The target is a DUF6894 domain-containing protein from Hyphomicrobiales.

Target sequence: MPRYFFATRVGADLLPDPEGRTLRDADEAWEVARNLIREVLRESGPTSRLLSAILEVTDEAGEIVFEFPFSEAVVPPGEPGGTLH

Starting nanobody, numbered sequentially: QVQLQESGGGLVQAGGSLRLSCTTSGFSSLLFGSSWFRQAPGEEREFVGAINNISGSTDYADSVKGRFTISRDNAKNTFYLQMNSLKTEDTAVYYCAKTGLLDIPTSPSDYKYWGQGTQVTVSS

Here is the predicted structure of the unmutated complex.
Amino acid sequence: MPRYFFATRVGADLLPDPEGRTLRDADEAWEVARNLIREVLRESGPTSRLLSAILEVTDEAGEIVFEFPFSEAVVPPGEPGGTLH
Amino acid sequence: QVQLQESGGGLVQAGGSLRLSCTTSGFSSLLFGSSWFRQAPGEEREFVGAINNISGSTDYADSVKGRFTISRDNAKNTFYLQMNSLKTEDTAVYYCAKTGLLDIPTSPSDYKYWGQGTQVTVSS
Repeated sequence: MPRYFFATRVGADLLPDPEGRTLRDADEAWEVARNLIREVLRESGPTSRLLSAILEVTDEAGEIVFEFPFSEAVVPPGEPGGTLH
Repeated sequence: QVQLQESGGGLVQAGGSLRLSCTTSGFSSLLFGSSWFRQAPGEEREFVGAINNISGSTDYADSVKGRFTISRDNAKNTFYLQMNSLKTEDTAVYYCAKTGLLDIPTSPSDYKYWGQGTQVTVSS
């Protein structure tokens, strides 16, 4: 099973993921990335700086598999139907 | 699952030094704040200091300023507490903690992930 590394870029700074995760494929890596970002946004709130962050997912060769902007993991505000009531 | 483990605690004479380490296993690249807390018997958990893993900016409780230094090594998922000029009043269980908040808080209630603690004992 391939190994993927989930580093976070905030502005010019990078928090690496030195451990990485062994996952089935890139589709699973994408779901893991989305869930990780959503948990951070839930804890921290979607501040403007955090929404400008990007999760960079690489493989063992160091090649970018995909980039996941934090803003793309946000559930749209005011979803029709007032899902909260 | 995110797990934090402290190491480096022990018995030391007053005026001595100790270095604590906190290693994170699991996912850590979204945990932007790293902090040390301590708890003496019969007291509440007290803020010691924090580091922003992104900027490297630090903040310290007044009681430890000038004696304690926090550093990080993001490539090892590890951050440190260097304790110098130790006093008997520094005797406590020391906990590391991490948060996903970009503005690093000083309240224990703002930290989701905690180590199990390591004992530091300063003898006179």

All structures and binding effects described here are computed predictions, not measurements.

## Trial 1

Q: What does K112R in the binder's CDR3 do?

A: The variant ranks level with the parent, the best design so far, which stays. Arginine keeps lysine's salt bridge to target Glu39 and also rests against Glu43, with no evident benefit.

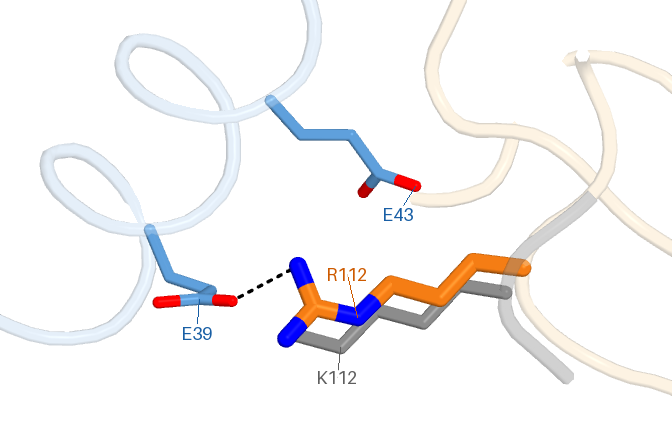
K112R beside target Glu39 and Glu43, with the old side chain gray, the new one orange and target residues blue. In every panel, a dashed line is a polar contact in that particular model; only those that persist from model to model count as bonds in the text.

## Trial 2

Q: How does G100L in CDR3 fare?

A: It ranks higher and becomes the parent. Leu100 retains glycine's backbone hydrogen bond to target Ser44 and lies against the helical Glu39 and Glu43, plausibly covering their nonpolar stems. Binder Asn53 also gains contact with target Leu15.

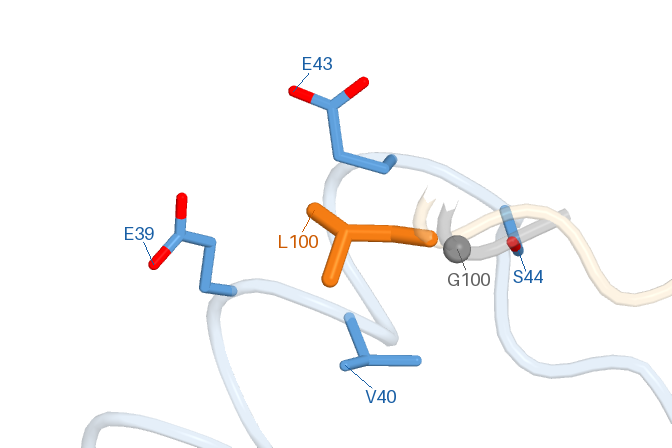
G100L with target Glu39, Val40, Glu43 and Ser44.

## Trial 3

Q: What follows from S28T in CDR1?

A: The ranking is about the same, and serine stays. Both residues only graze target Leu15 and Pro16, with threonine also brushing Pro18, which suggests a peripheral position.

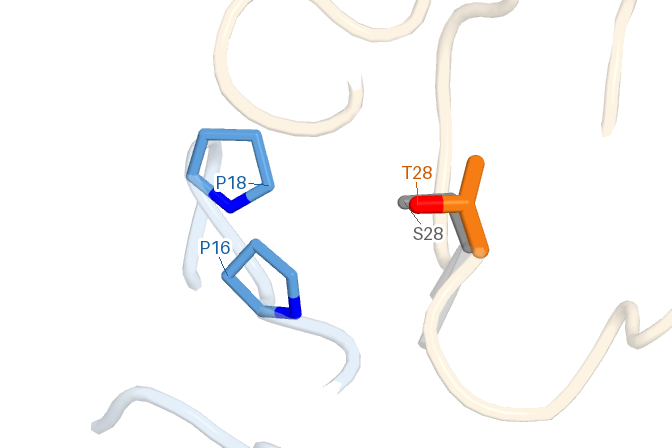
S28T near target Pro16 and Pro18.

## Trial 4

Q: Where does N53L in CDR2 rank?

A: Lower than the parent. Asn53 sits against target Leu15, whereas leucine hardly reaches it, so the added hydrophobic surface probably goes unused.

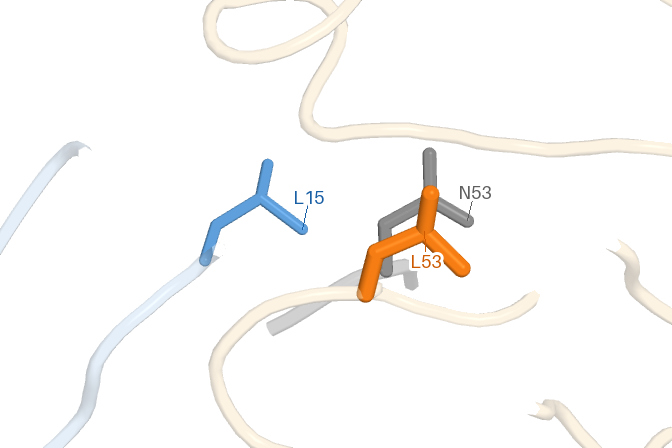
N53L beside target Leu15.

## Trial 5

Q: What is the effect of F32I in CDR1?

A: The design ranks far lower. Phe32 spans target Thr8 and Leu15 on the strands and Leu50 on a helix. Isoleucine loses Thr8 and merely skims the leucines, apparently too short to replace the ring. New contact between binder Leu100 and target Val40 does not compensate.

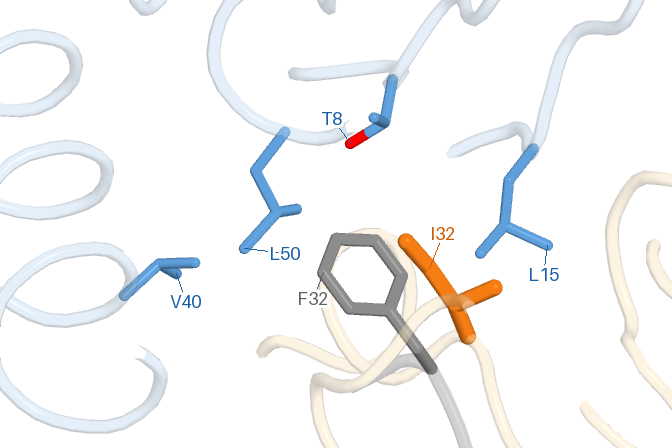
F32I among target Thr8, Leu15, Val40 and Leu50.

## Trial 6

Q: How does G26R/F27V/K112Y/Y113K, across CDR1 and CDR3, compare?

A: It ranks far lower. In the parent, Gly26 hydrogen-bonds through its backbone to target Glu19, and Phe27 nestles among target Phe6, Arg21, Val32 and Leu36. Binder Lys112 forms salt bridges with target Glu39 and Glu43, while binder Tyr113 hydrogen-bonds to that same Glu39. The variant cannot be placed reliably on the target, so its contacts are unknown, and no single substitution can be blamed.

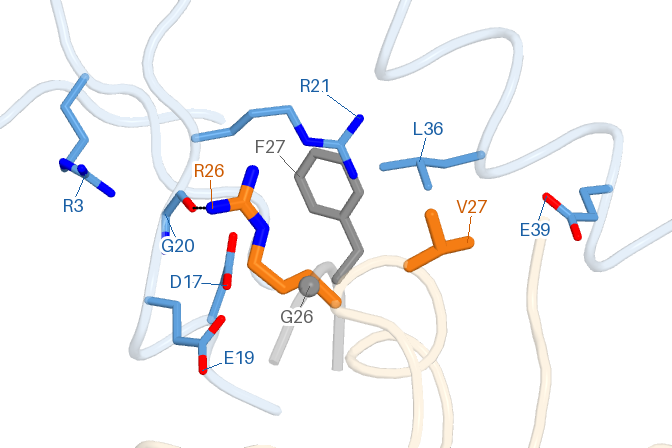
G26R/F27V with target Arg3, Asp17, Glu19, Gly20, Arg21, Leu36 and Glu39.

## Trial 7

Q: What comes of L30G/S55D/L100G/L102Y, which alters all three CDRs?

A: This combination ranks higher and is carried forward. Tyr102 keeps leucine's contacts with target Arg49 and Leu50, adding a hydrogen bond to Arg49 and a backbone one to Ser44. Asp55 brushes target Asp13, where serine had no steady contact.

Gly30 largely gives up leucine's contacts with target Leu36, Val40 and Phe70. Position 100, glycine again, loses its packing and hydrogen bond and only grazes target Glu43 and Ser44. Elsewhere, binder Phe32 trades target Leu50 for Val40, and binder Leu101 meets target Glu43. Binder Ser29 loses its backbone bond to target Thr8, and binder Ile54 leaves target Asp13. The new bonds at 102 may help, but credit belongs to the whole set.

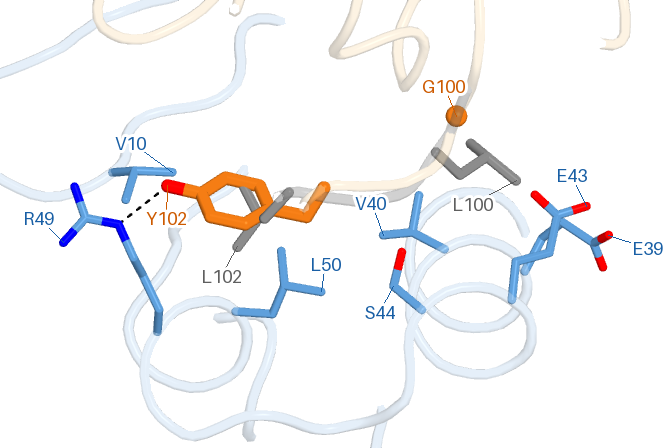
L100G/L102Y with target Val10, Glu39, Val40, Glu43, Ser44, Arg49 and Leu50.

## Trial 8

Q: What happens when Y102F removes a hydroxyl from CDR3?

A: The variant ranks higher and is the new parent. Phe102 gives up the hydrogen bond to target Arg49 but still lies against Arg49 and Leu50, keeps the backbone bond to Ser44, and now reaches Val10. A wholly nonpolar ring seems to suit this patch between strand and helix.

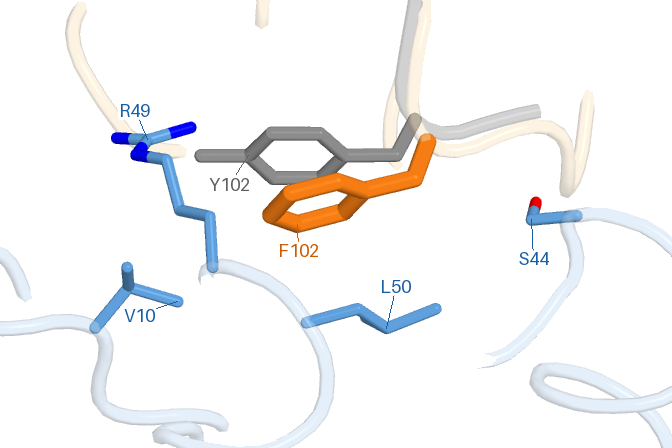
Y102F with target Val10, Ser44, Arg49 and Leu50.

## Trial 9

Q: How does N53L in CDR2 fare on this parent?

A: It ranks about level, so asparagine stays. Here leucine does preserve the contact with target Leu15, which may explain the difference from trial 4. Binder Phe27 also picks up target Asp17.

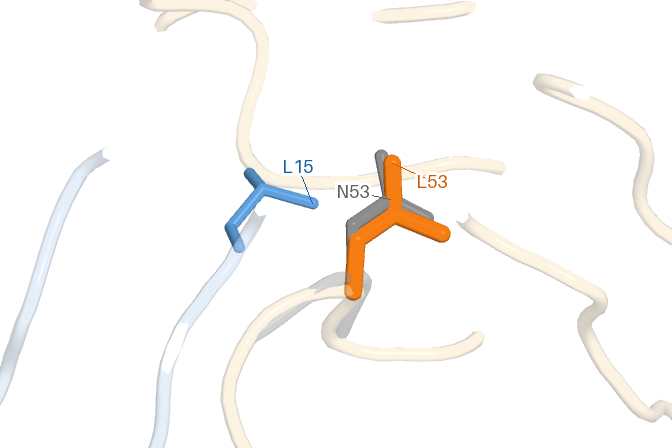
N53L next to target Leu15.

## Trial 10

Q: Where does F102L in CDR3 leave the design?

A: Lower in the ranking. Leucine holds the backbone bond to target Ser44 and the contacts with Arg49 and Leu50, but misses Val10. Tyrosine misses it too, suggesting that this contact contributes to phenylalanine's advantage.

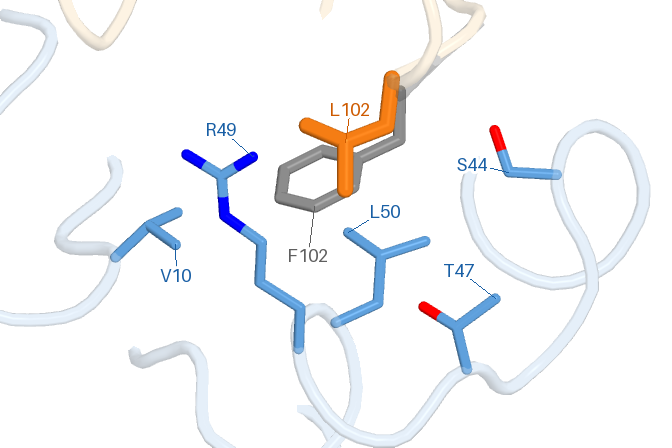
F102L with target Val10, Ser44, Thr47, Arg49 and Leu50.

## Trial 11

Q: What does G26N in CDR1 do?

A: It ranks lower. The backbone bond to target Glu19 survives, and binder Phe27 gains its own, but that ring loses target Phe6 and Val32. Glycine's flexibility may let the loop seat its aromatic neighbor.

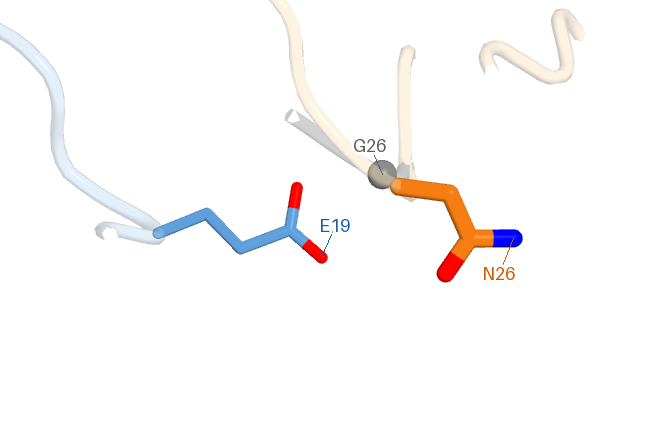
G26N beside target Glu19.

## Trial 12

Q: How does S29V in CDR1 compare?

A: Valine ranks lower. It touches target Phe6, Asp17 and Leu36, and binder Phe27 gains target Gly20, but serine's hydrogen bond to the target's Phe6 backbone is gone. The extra packing probably cannot repay leaving that backbone group without its partner.

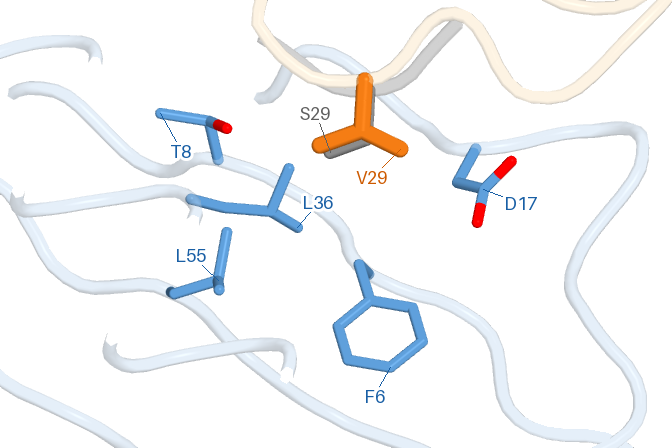
S29V among target Phe6, Thr8, Asp17, Leu36 and Leu55.

## Trial 13

Q: What results from F27K in CDR1?

A: The substitution ranks lower. Lysine loses the ring's contacts with target Phe6, Val32 and Leu36 and remains against Arg21, where the positive charges likely repel. Binder Ser29 also loses its bond to the target backbone.

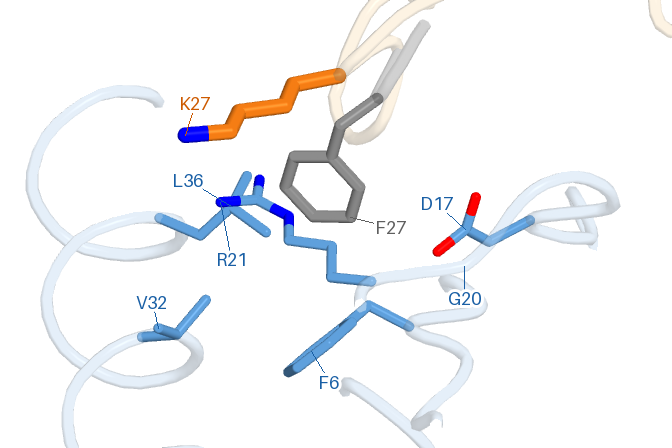
F27K with target Phe6, Asp17, Gly20, Arg21, Val32 and Leu36.

## Trial 14

Q: What is the effect of K112A in CDR3?

A: The rank is essentially unchanged, and the parent stays. The salt bridge to target Glu43 disappears, as does the bond from binder Gly26 to target Glu19. Neither seems essential, perhaps because water readily replaces such partners.

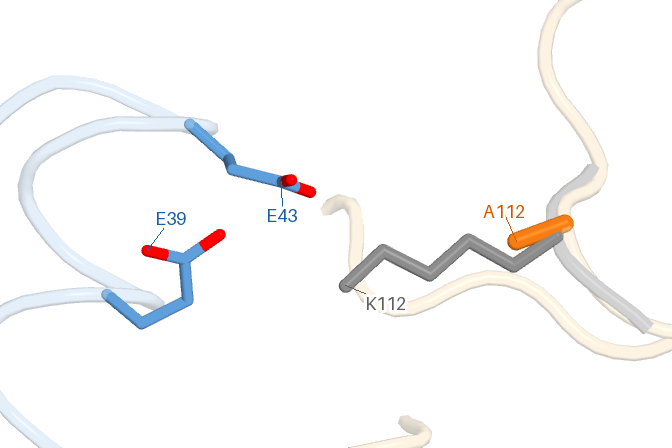
K112A near target Glu39 and Glu43.

## Trial 15

Q: How does I54W in CDR2 turn out?

A: It ranks far lower. Ile54 fits against target Val10, Asp13 and Leu15, all on strands. Tryptophan keeps Val10 and Asp13 but exchanges Leu15 for Arg49, while binder Phe32 regains target Leu50. The bulky ring may fit the strands poorly, though the contacts do not fully explain so large a drop.

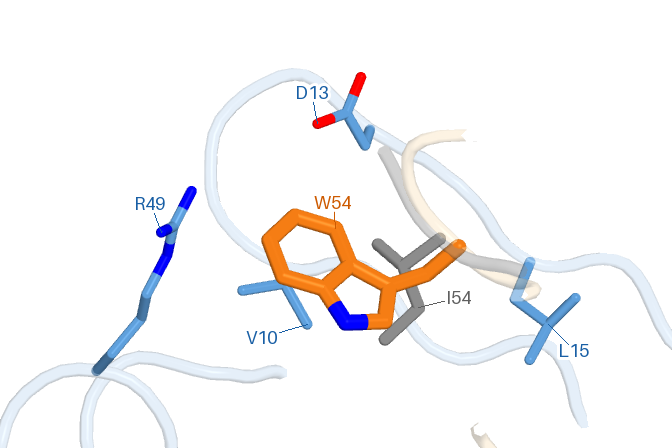
I54W with target Val10, Asp13, Leu15 and Arg49.

## Trial 16

Q: Where does L101E in CDR3 rank?

A: Lower than the parent. Both side chains lie against target Glu43, and binder Gly100 regains its backbone bond to target Ser44. No lost contact explains the result, but repulsion between the glutamates is plausible.

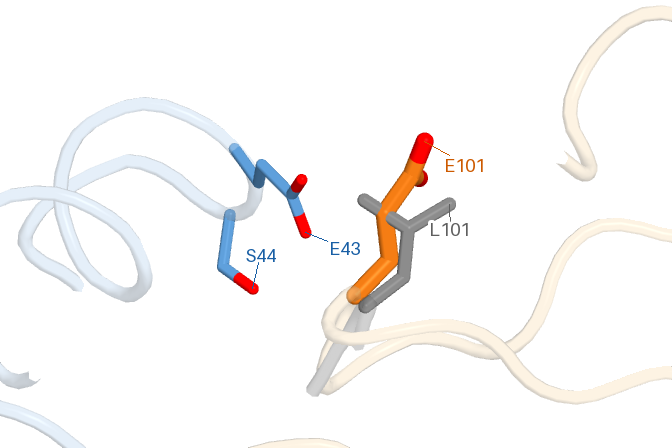
L101E beside target Glu43 and Ser44.

## What the target wants

The best design comes from trial 8 and differs from the start by L30G/S55D/L102F. It ranks far higher than the start, with moderate confidence in its predicted interface.

Final sequence: QVQLQESGGGLVQAGGSLRLSCTTSGFSSGLFGSSWFRQAPGEEREFVGAINNIDGSTDYADSVKGRFTISRDNAKNTFYLQMNSLKTEDTAVYYCAKTGLFDIPTSPSDYKYWGQGTQVTVSS

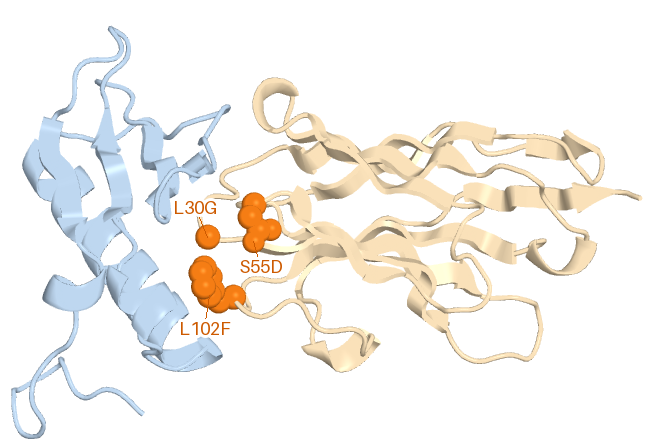
The final complex, with the target pale blue, the binder pale orange and side chains that differ from the start as orange spheres.

The predictions favor a largely hydrophobic interface carried by phenylalanines. Binder Phe27 covers target Phe6, Arg21, Val32 and Leu36; binder Phe32 meets target Thr8, Leu15 and Val40; and binder Phe102 bridges target Val10, Arg49 and Leu50. In support, they favor a compact Ile54 against the target's strands, an uncharged Leu101 against its helix, a flexible Gly26 and a hydrogen-bonding Ser29.

Binder position 112 tolerates arginine or alanine, 28 accepts threonine, and leucine at 53 is at best neutral. The predictions argue against replacing the rings with aliphatic side chains, adding tryptophan's bulk at 54, losing the hydroxyl at 29, or placing like charges beside target Arg21 or Glu43.